Designing a minibinder against a bacterial plasmid stabilization protein

Target sequence: MYELRYLEQAKTDLLRIKRYIAKESGSNDVALQYTKKLRQQCQKLAELPGTMGRARPELMEGVRSFPHGNYVILFRYIDSVLEIISIIEGHRDIEELFRQ

Starting binder, 89 residues: SNALNGKNLSKAELDKELKKFEKKLEKIVKAGSDNGLLEALDAHKALVDKFTAPGKYSDDVEKAIRKGFRIFIKYLRKLKKAKEAKAAQ

This is the structural model for those sequences.
Amino acid sequence: MYELRYLEQAKTDLLRIKRYIAKESGSNDVALQYTKKLRQQCQKLAELPGTMGRARPELMEGVRSFPHGNYVILFRYIDSVLEIISIIEGHRDIEELFRQ
Amino acid sequence: SNALNGKNLSKAELDKELKKFEKKLEKIVKAGSDNGLLEALDAHKALVDKFTAPGKYSDDVEKAIRKGFRIFIKYLRKLKKAKEAKAAQ
């Protein structure tokens, strides 16, 4: 089992997603529950490491992706840590994010 | 489908599940329950869990997950609008 860690971009992404769901549903409670489910998925990735999601070596060595709704969780395993790098909309150019 | 099989759902199975999901959301909107938004959220989570159960994803599965989210948002908007109409009475 890995220690779960959110990078700053992923924290910002979670807030953006919460605001979007709150707007679309008219409910802060639904938005909180949606992002709670996203966080629970991230916890599962930390508890069951290995073949979850898809390897994304074209982005960066060790990076994997896992879909949830319109979003893709980008993460990697480093030492004893699972890092959540970002949580992005699936239609975005993921390669652009990693070119910097 | 069964996670022990380790297989992705076929395109036909994904389409069937998406239709069932949309019908379920339509019933939630028609019922007018005070819990309709949370029921829709639970139904969407169940759909995502079913589609991601194998752990490995085809392009068809990823497309179906995005379509499921578009359906989910469509019905969140309907539930919000119905709630606003009640509040305006």
């Amino acid at each position: 089992m890995y220690e779960l860690r959110y990078l700053e971009q992923a924290k910002t992404d979670l807030l953006r997603i919460k605001r979007y769901i709150a707007k679309e549903s008219g409910s802060n409670d639904v938005a909180l529950q949606y992002t709670k489910k996203l966080r629970q998925q991230c916890q599962k990735l930390a508890e069951l490491p290995g073949t979850m999601g898809r390897a994304r070596p074209e982005l960066m060595e060790g990076v994997r992706s896992f879909p949830h709704g319109n979003y893709v969780i980008l993460f990697r395993y480093i030492d004893s840590v699972l890092e959540i790098i970002s949580i992005i909309e699936g239609h975005r150019d993921i390669e652009e994010l990693f070119r910097q | 489908s069964n996670a022990l099989n380790g297989k992705n759902l076929s395109k036909a199975e994904l389409d069937k599940e998406l239709k069932k999901f949309e019908k379920k959301l339509e019933k939630i909107v028609k019922a007018g329950s005070d819990n309709g938004l949370l029921e829709a959220l639970d139904a969407h989570k169940a759909l995502v869990d079913k589609f991601t159960a194998p752990g490995k994803y085809s392009d068809d599965v990823e497309k179906a997950i995005r379509k499921g989210f578009r359906i989910f948002i469509k019905y969140l908007r309907k539930l919000k609008k119905a709630k606003e109409a009640k509040a305006a009475q």

The site on this plasmid stabilization protein spans a helical face (including Y20, I21, E24, S25, Y34 and K37), strand residues (F66, P67, H68 and Y71) and loops (notably T51 to R54, G69 and N70). The binder meets it with helices 2 and 3 and the loop between them. All structures and outcomes here are computed, and none is measured. Each edit is made to the binder in the best design so far and judged against that design.

1. Q: What does Y57P do in the binder's loop, where tyrosine touches target G53, R54, F66 and P67? A: Predicted binding is improved, and the edit is kept. Proline only grazes target P67, and several contacts disappear, including binder E62's salt bridge to target R54. The contacts do not explain the gain; proline may favor a suitable loop shape.

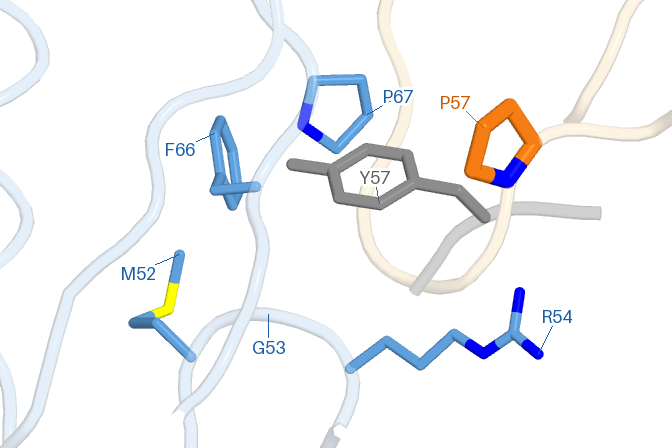
Y57P near target R54, F66 and P67, with the old side chain gray, the new one orange and target residues blue. Only one of the repeated predictions is pictured each time, with dashes for its possible hydrogen bonds; the description keeps to bonds found in a majority of the models.

2. Q: Binder E62, in helix 3, now has no steady target partner, so what follows from E62A? A: Predicted binding is greatly reduced. The binder can no longer be placed reliably on the target, which the contacts do not explain.

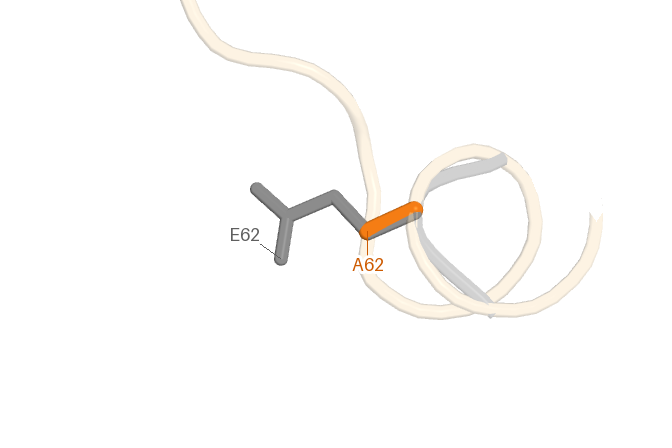
E62A overlaid on the earlier pose, with no target residue near enough to draw.

3. Q: How does L41H fare in helix 2, where leucine rests against target Q33 and Y34? A: The modelled interaction gets much weaker, with no dependable docking. A polar ring probably fits this patch less well than an aliphatic side chain.

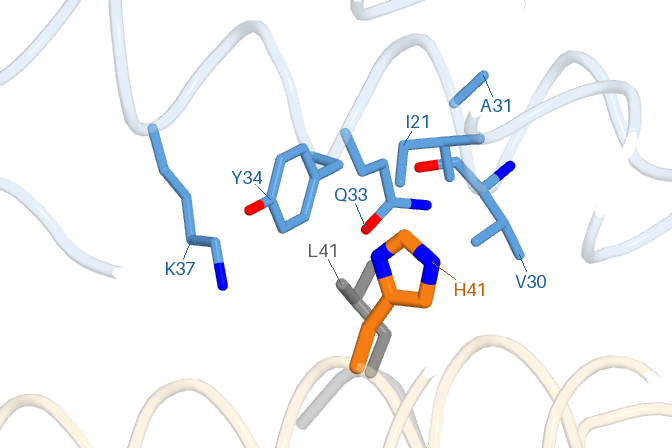
L41H overlaid on the earlier pose, near target Q33, Y34 and K37.

4. Q: What about I65L in helix 3, where isoleucine contacts target G69? A: It is predicted to strengthen binding and is carried forward. Leucine reaches target P67 as well as G69. Binder V48 and T52 meet target H68 and F66, and binder G55 regains a backbone hydrogen bond to target G53. Leucine's shape and greater preference for helices may seat the binder better.

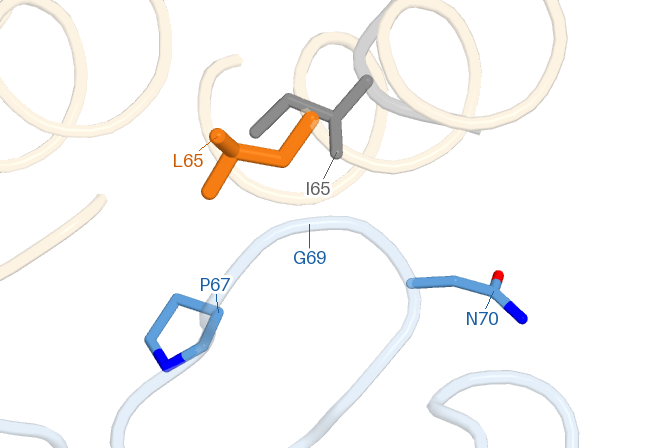
I65L beside target P67, G69 and N70.

5. Q: Binder F72, in helix 3, lies against target Y34; what does F72V do? A: It is predicted to impair binding severely. No reliable complex emerges, perhaps because valine is too short to replace the contact between rings.

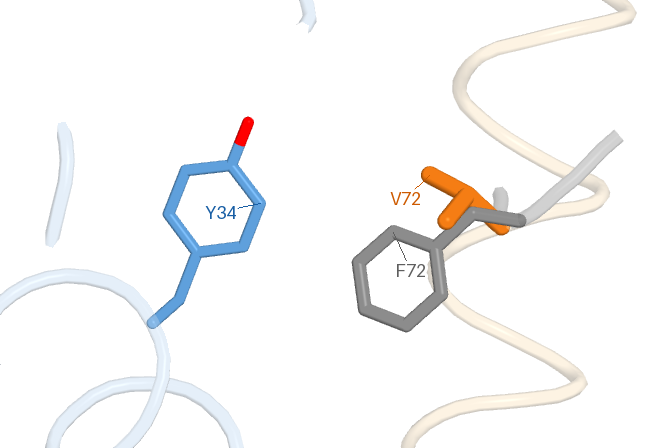
F72V beside target Y34.

6. Q: What happens with L65P, at the leucine touching target P67 and G69? A: The modelled interaction gets weaker. Proline just brushes target G69, and binder G55, K56 and E62 lose contacts. Lacking a backbone amide hydrogen, proline probably distorts helix 3.

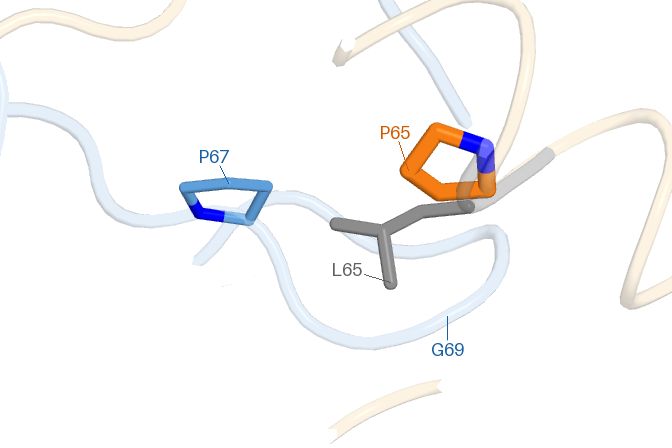
L65P beside target P67 and G69.

7. Q: Binder E62 now leans on target P67; how does E62D fare? A: Predicted binding is sharply reduced. Aspartate forms a salt bridge with target R54, but the binder's loop loses contacts with target T51, G53 and F66. Together with E62A, this suggests that glutamate's length matters and charge alone is insufficient.

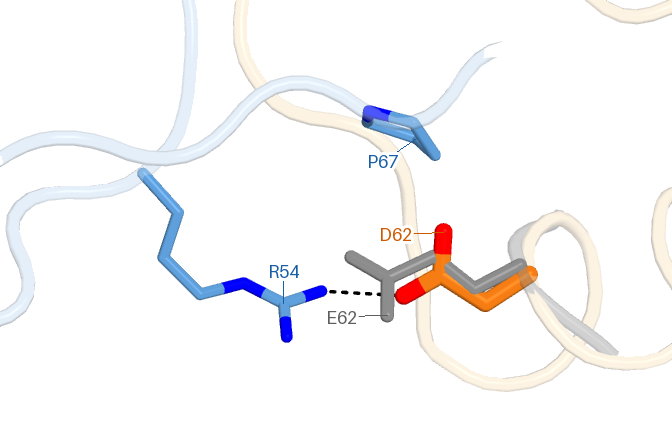
E62D beside target R54 and P67.

8. Q: What does K56Y do in the loop, where lysine touches target T51? A: Predicted binding is essentially unchanged, so lysine stays. Tyrosine hydrogen-bonds to the backbone of target T51 and contacts target G53, apparently for little net benefit.

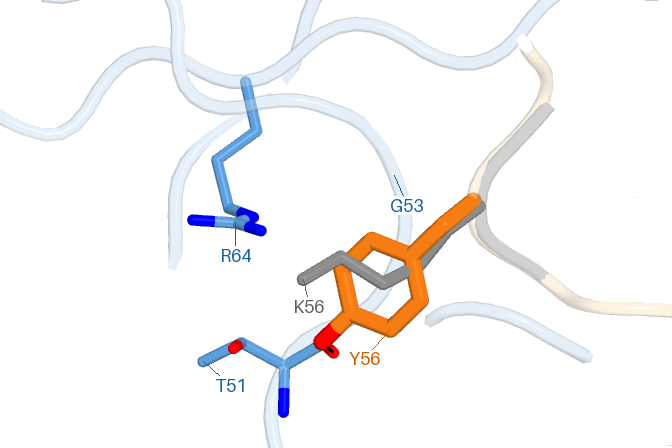
K56Y near target T51, G53 and R64.

9. Q: Binder P57 now rests on target F66 and P67; what follows from P57W? A: It is predicted to diminish binding. Tryptophan keeps both partners and adds target G53 and a backbone hydrogen bond to target R54, but binder G55 and K56 lose their contacts. As with tyrosine, a large ring may suit the loop less well than proline.

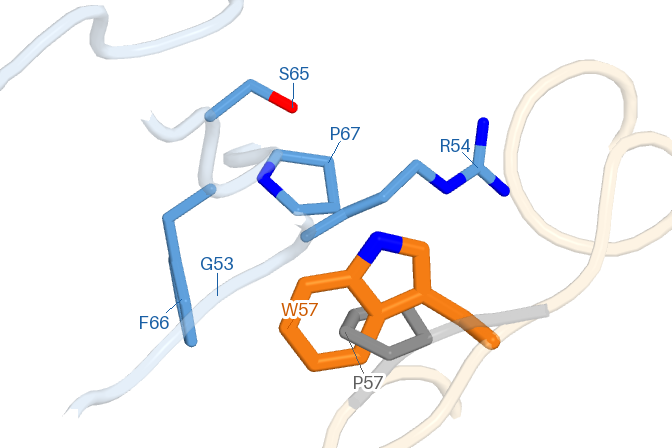
P57W near target G53, R54, F66 and P67.

10. Q: How does L76Y fare in helix 3, where leucine meets target S25? A: The modelled interaction gets far weaker, and the binder's placement becomes uncertain. Tyrosine may be too bulky to lie so close to the target's helix.

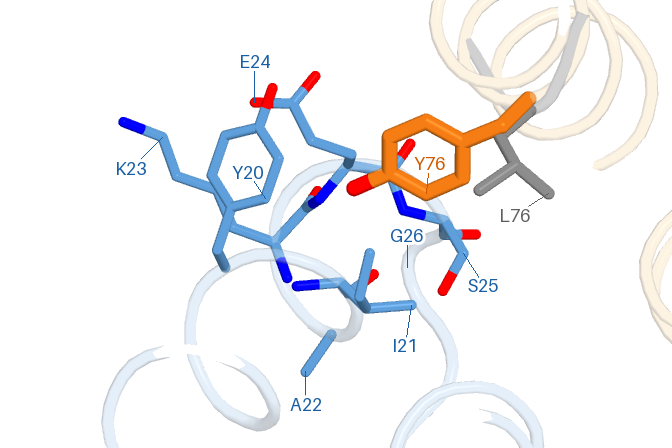
L76Y overlaid on the earlier pose, near target Y20 through G26.

11. Q: What does F72R do at the ring contacting target Y34? A: It is predicted to weaken binding greatly, leaving no trustworthy arrangement. Since neither small valine nor long, charged arginine substitutes, the position probably needs a broad nonpolar surface.

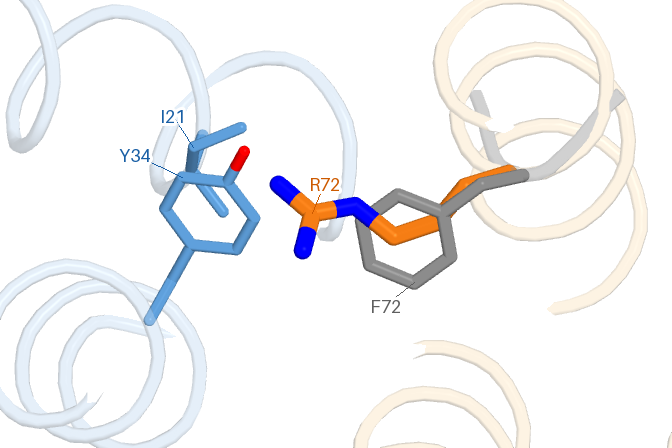
F72R overlaid on the earlier pose, near target I21 and Y34.

12. Q: Binder H44, in helix 2, lightly touches target Y34 and G69; what about H44L? A: Predicted binding is much reduced. Yet leucine settles against target Y34, and binder L38 and R66 gain contacts with target V30 and G90. These contacts leave the loss unexplained.

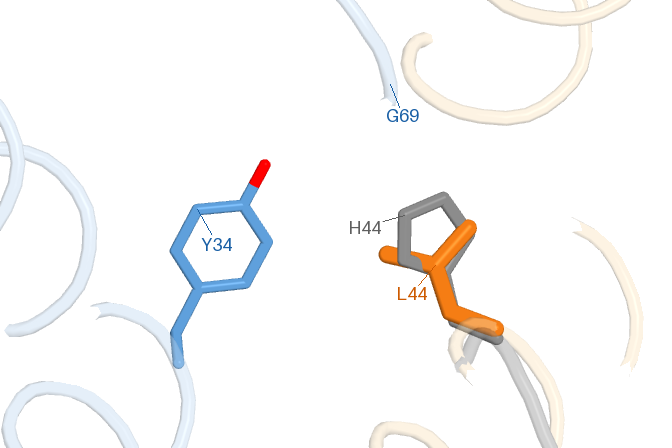
H44L beside target Y34 and G69.

13. Q: What follows from I73R in helix 3, where isoleucine lies against target Y20 and E24? A: It is predicted to impair binding heavily, and docking becomes unreliable. Although arginine could in principle pair with target E24, compact nonpolar packing seems to matter more.

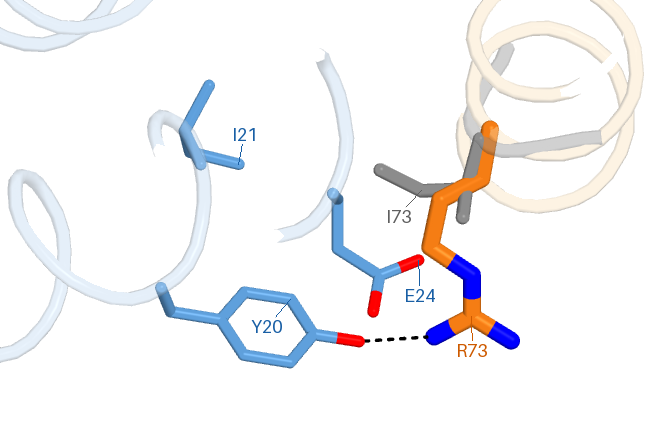
I73R beside target Y20, I21 and E24.

14. Q: Binder L38, in helix 2, skims target D29 and V30; what does L38N do? A: The modelled interaction gets much weaker, with no well-defined complex. Such light contacts hardly account for this; polar asparagine may destabilize the binder's helix or core.

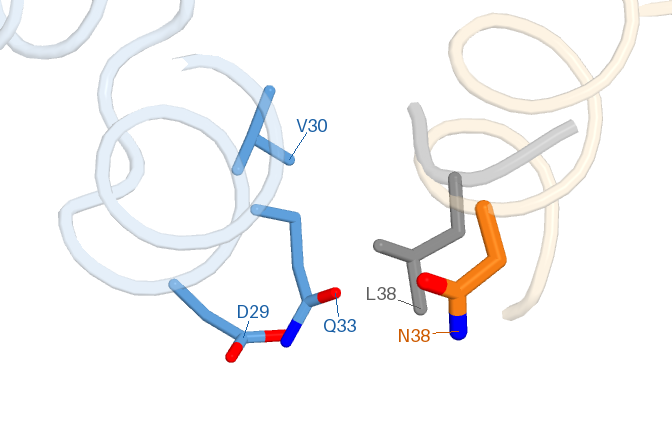
L38N overlaid on the earlier pose, near target D29, V30 and Q33.

15. Q: How does K45N fare in helix 2, where lysine contacts target K37? A: It is predicted to boost binding and is kept. Asparagine holds the same contact, so the likely benefit is removing a positive charge beside the target's lysine.

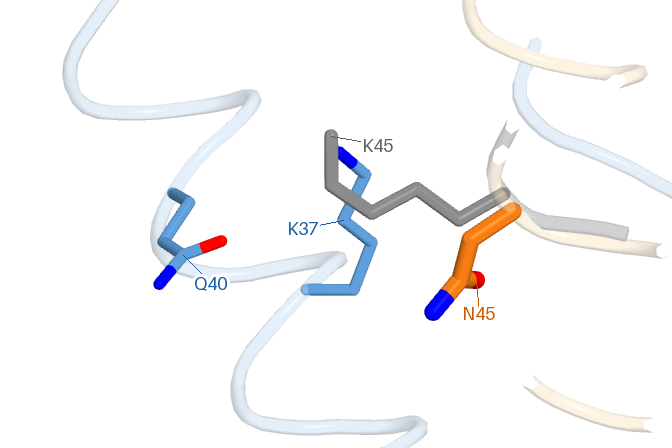
K45N beside target K37 and Q40.

16. Q: Binder D59, in helix 3, forms a salt bridge with target R54; what happens with D59Q? A: Predicted binding is about the same, and aspartate stays. Glutamine makes only glancing contact with target R54, suggesting that this bridge contributes little.

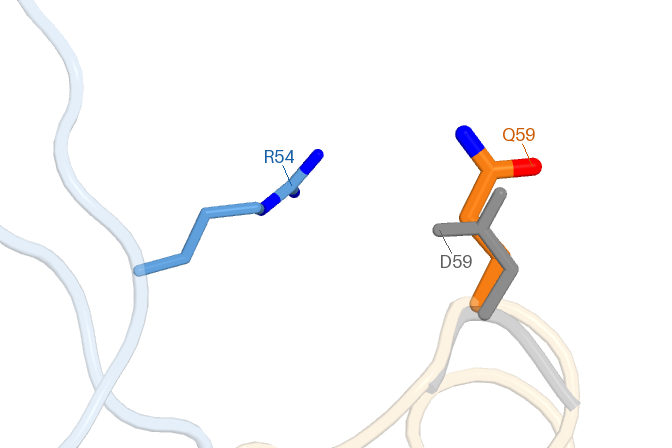
D59Q beside target R54.

17. Q: What does K56H do at the loop lysine touching target T51? A: The modelled interaction holds roughly steady, and the edit is not kept. Histidine hydrogen-bonds to the backbones of target T51 and G53 and contacts target T51 and M52, while binder H44 and R66 engage target Y34 and G90. As with tyrosine, extra contacts here seem to add little.

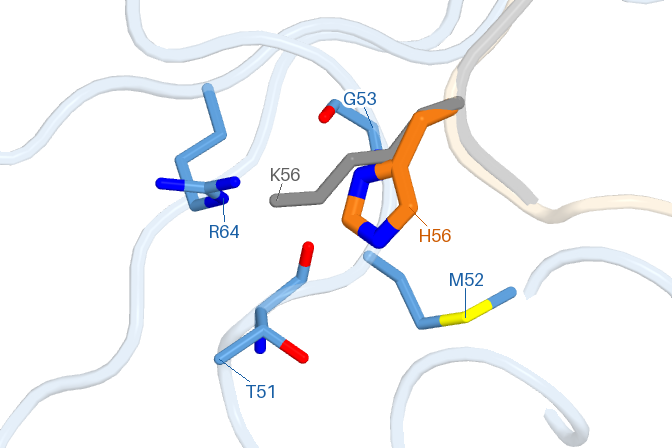
K56H near target T51, M52, G53 and R64.

The best design overall carries K45N/Y57P/I65L, and its predicted binding is greatly improved over the start.

Final sequence: SNALNGKNLSKAELDKELKKFEKKLEKIVKAGSDNGLLEALDAHNALVDKFTAPGKPSDDVEKALRKGFRIFIKYLRKLKKAKEAKAAQ

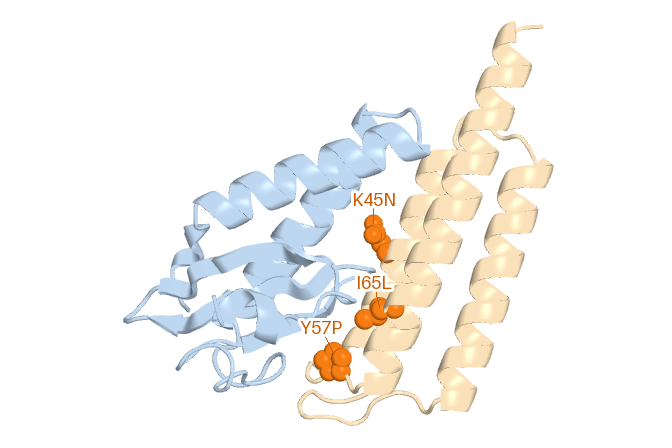
The final complex, with the target pale blue, the binder pale orange and the K45N/Y57P/I65L side chains as orange spheres.

The predictions favor a binder that covers the target's helical face with well-fitted nonpolar side chains: L41 and aromatic F72 against target Y34, I73 against target Y20, and L76 against target S25. Binder F69 reaches across target Y20, I21, Y34 and G69 to Y71, while binder R77 and D49 form salt bridges with target E24 and K37, though no edit tests those three binder positions. Near target P67, the predictions favor proline at binder position 57, glutamate at 62 and leucine at 65. Beside target K37, they prefer neutral asparagine to lysine at binder position 45. Binder L38 and H44 are best retained despite their light contacts, whereas positions 56 and 59 tolerate the edits tried.

The predictions argue against making the nonpolar contacts polar or charged, shrinking binder F72 or E62, placing large rings at binder positions 57 or 76, and putting proline at position 65 within helix 3.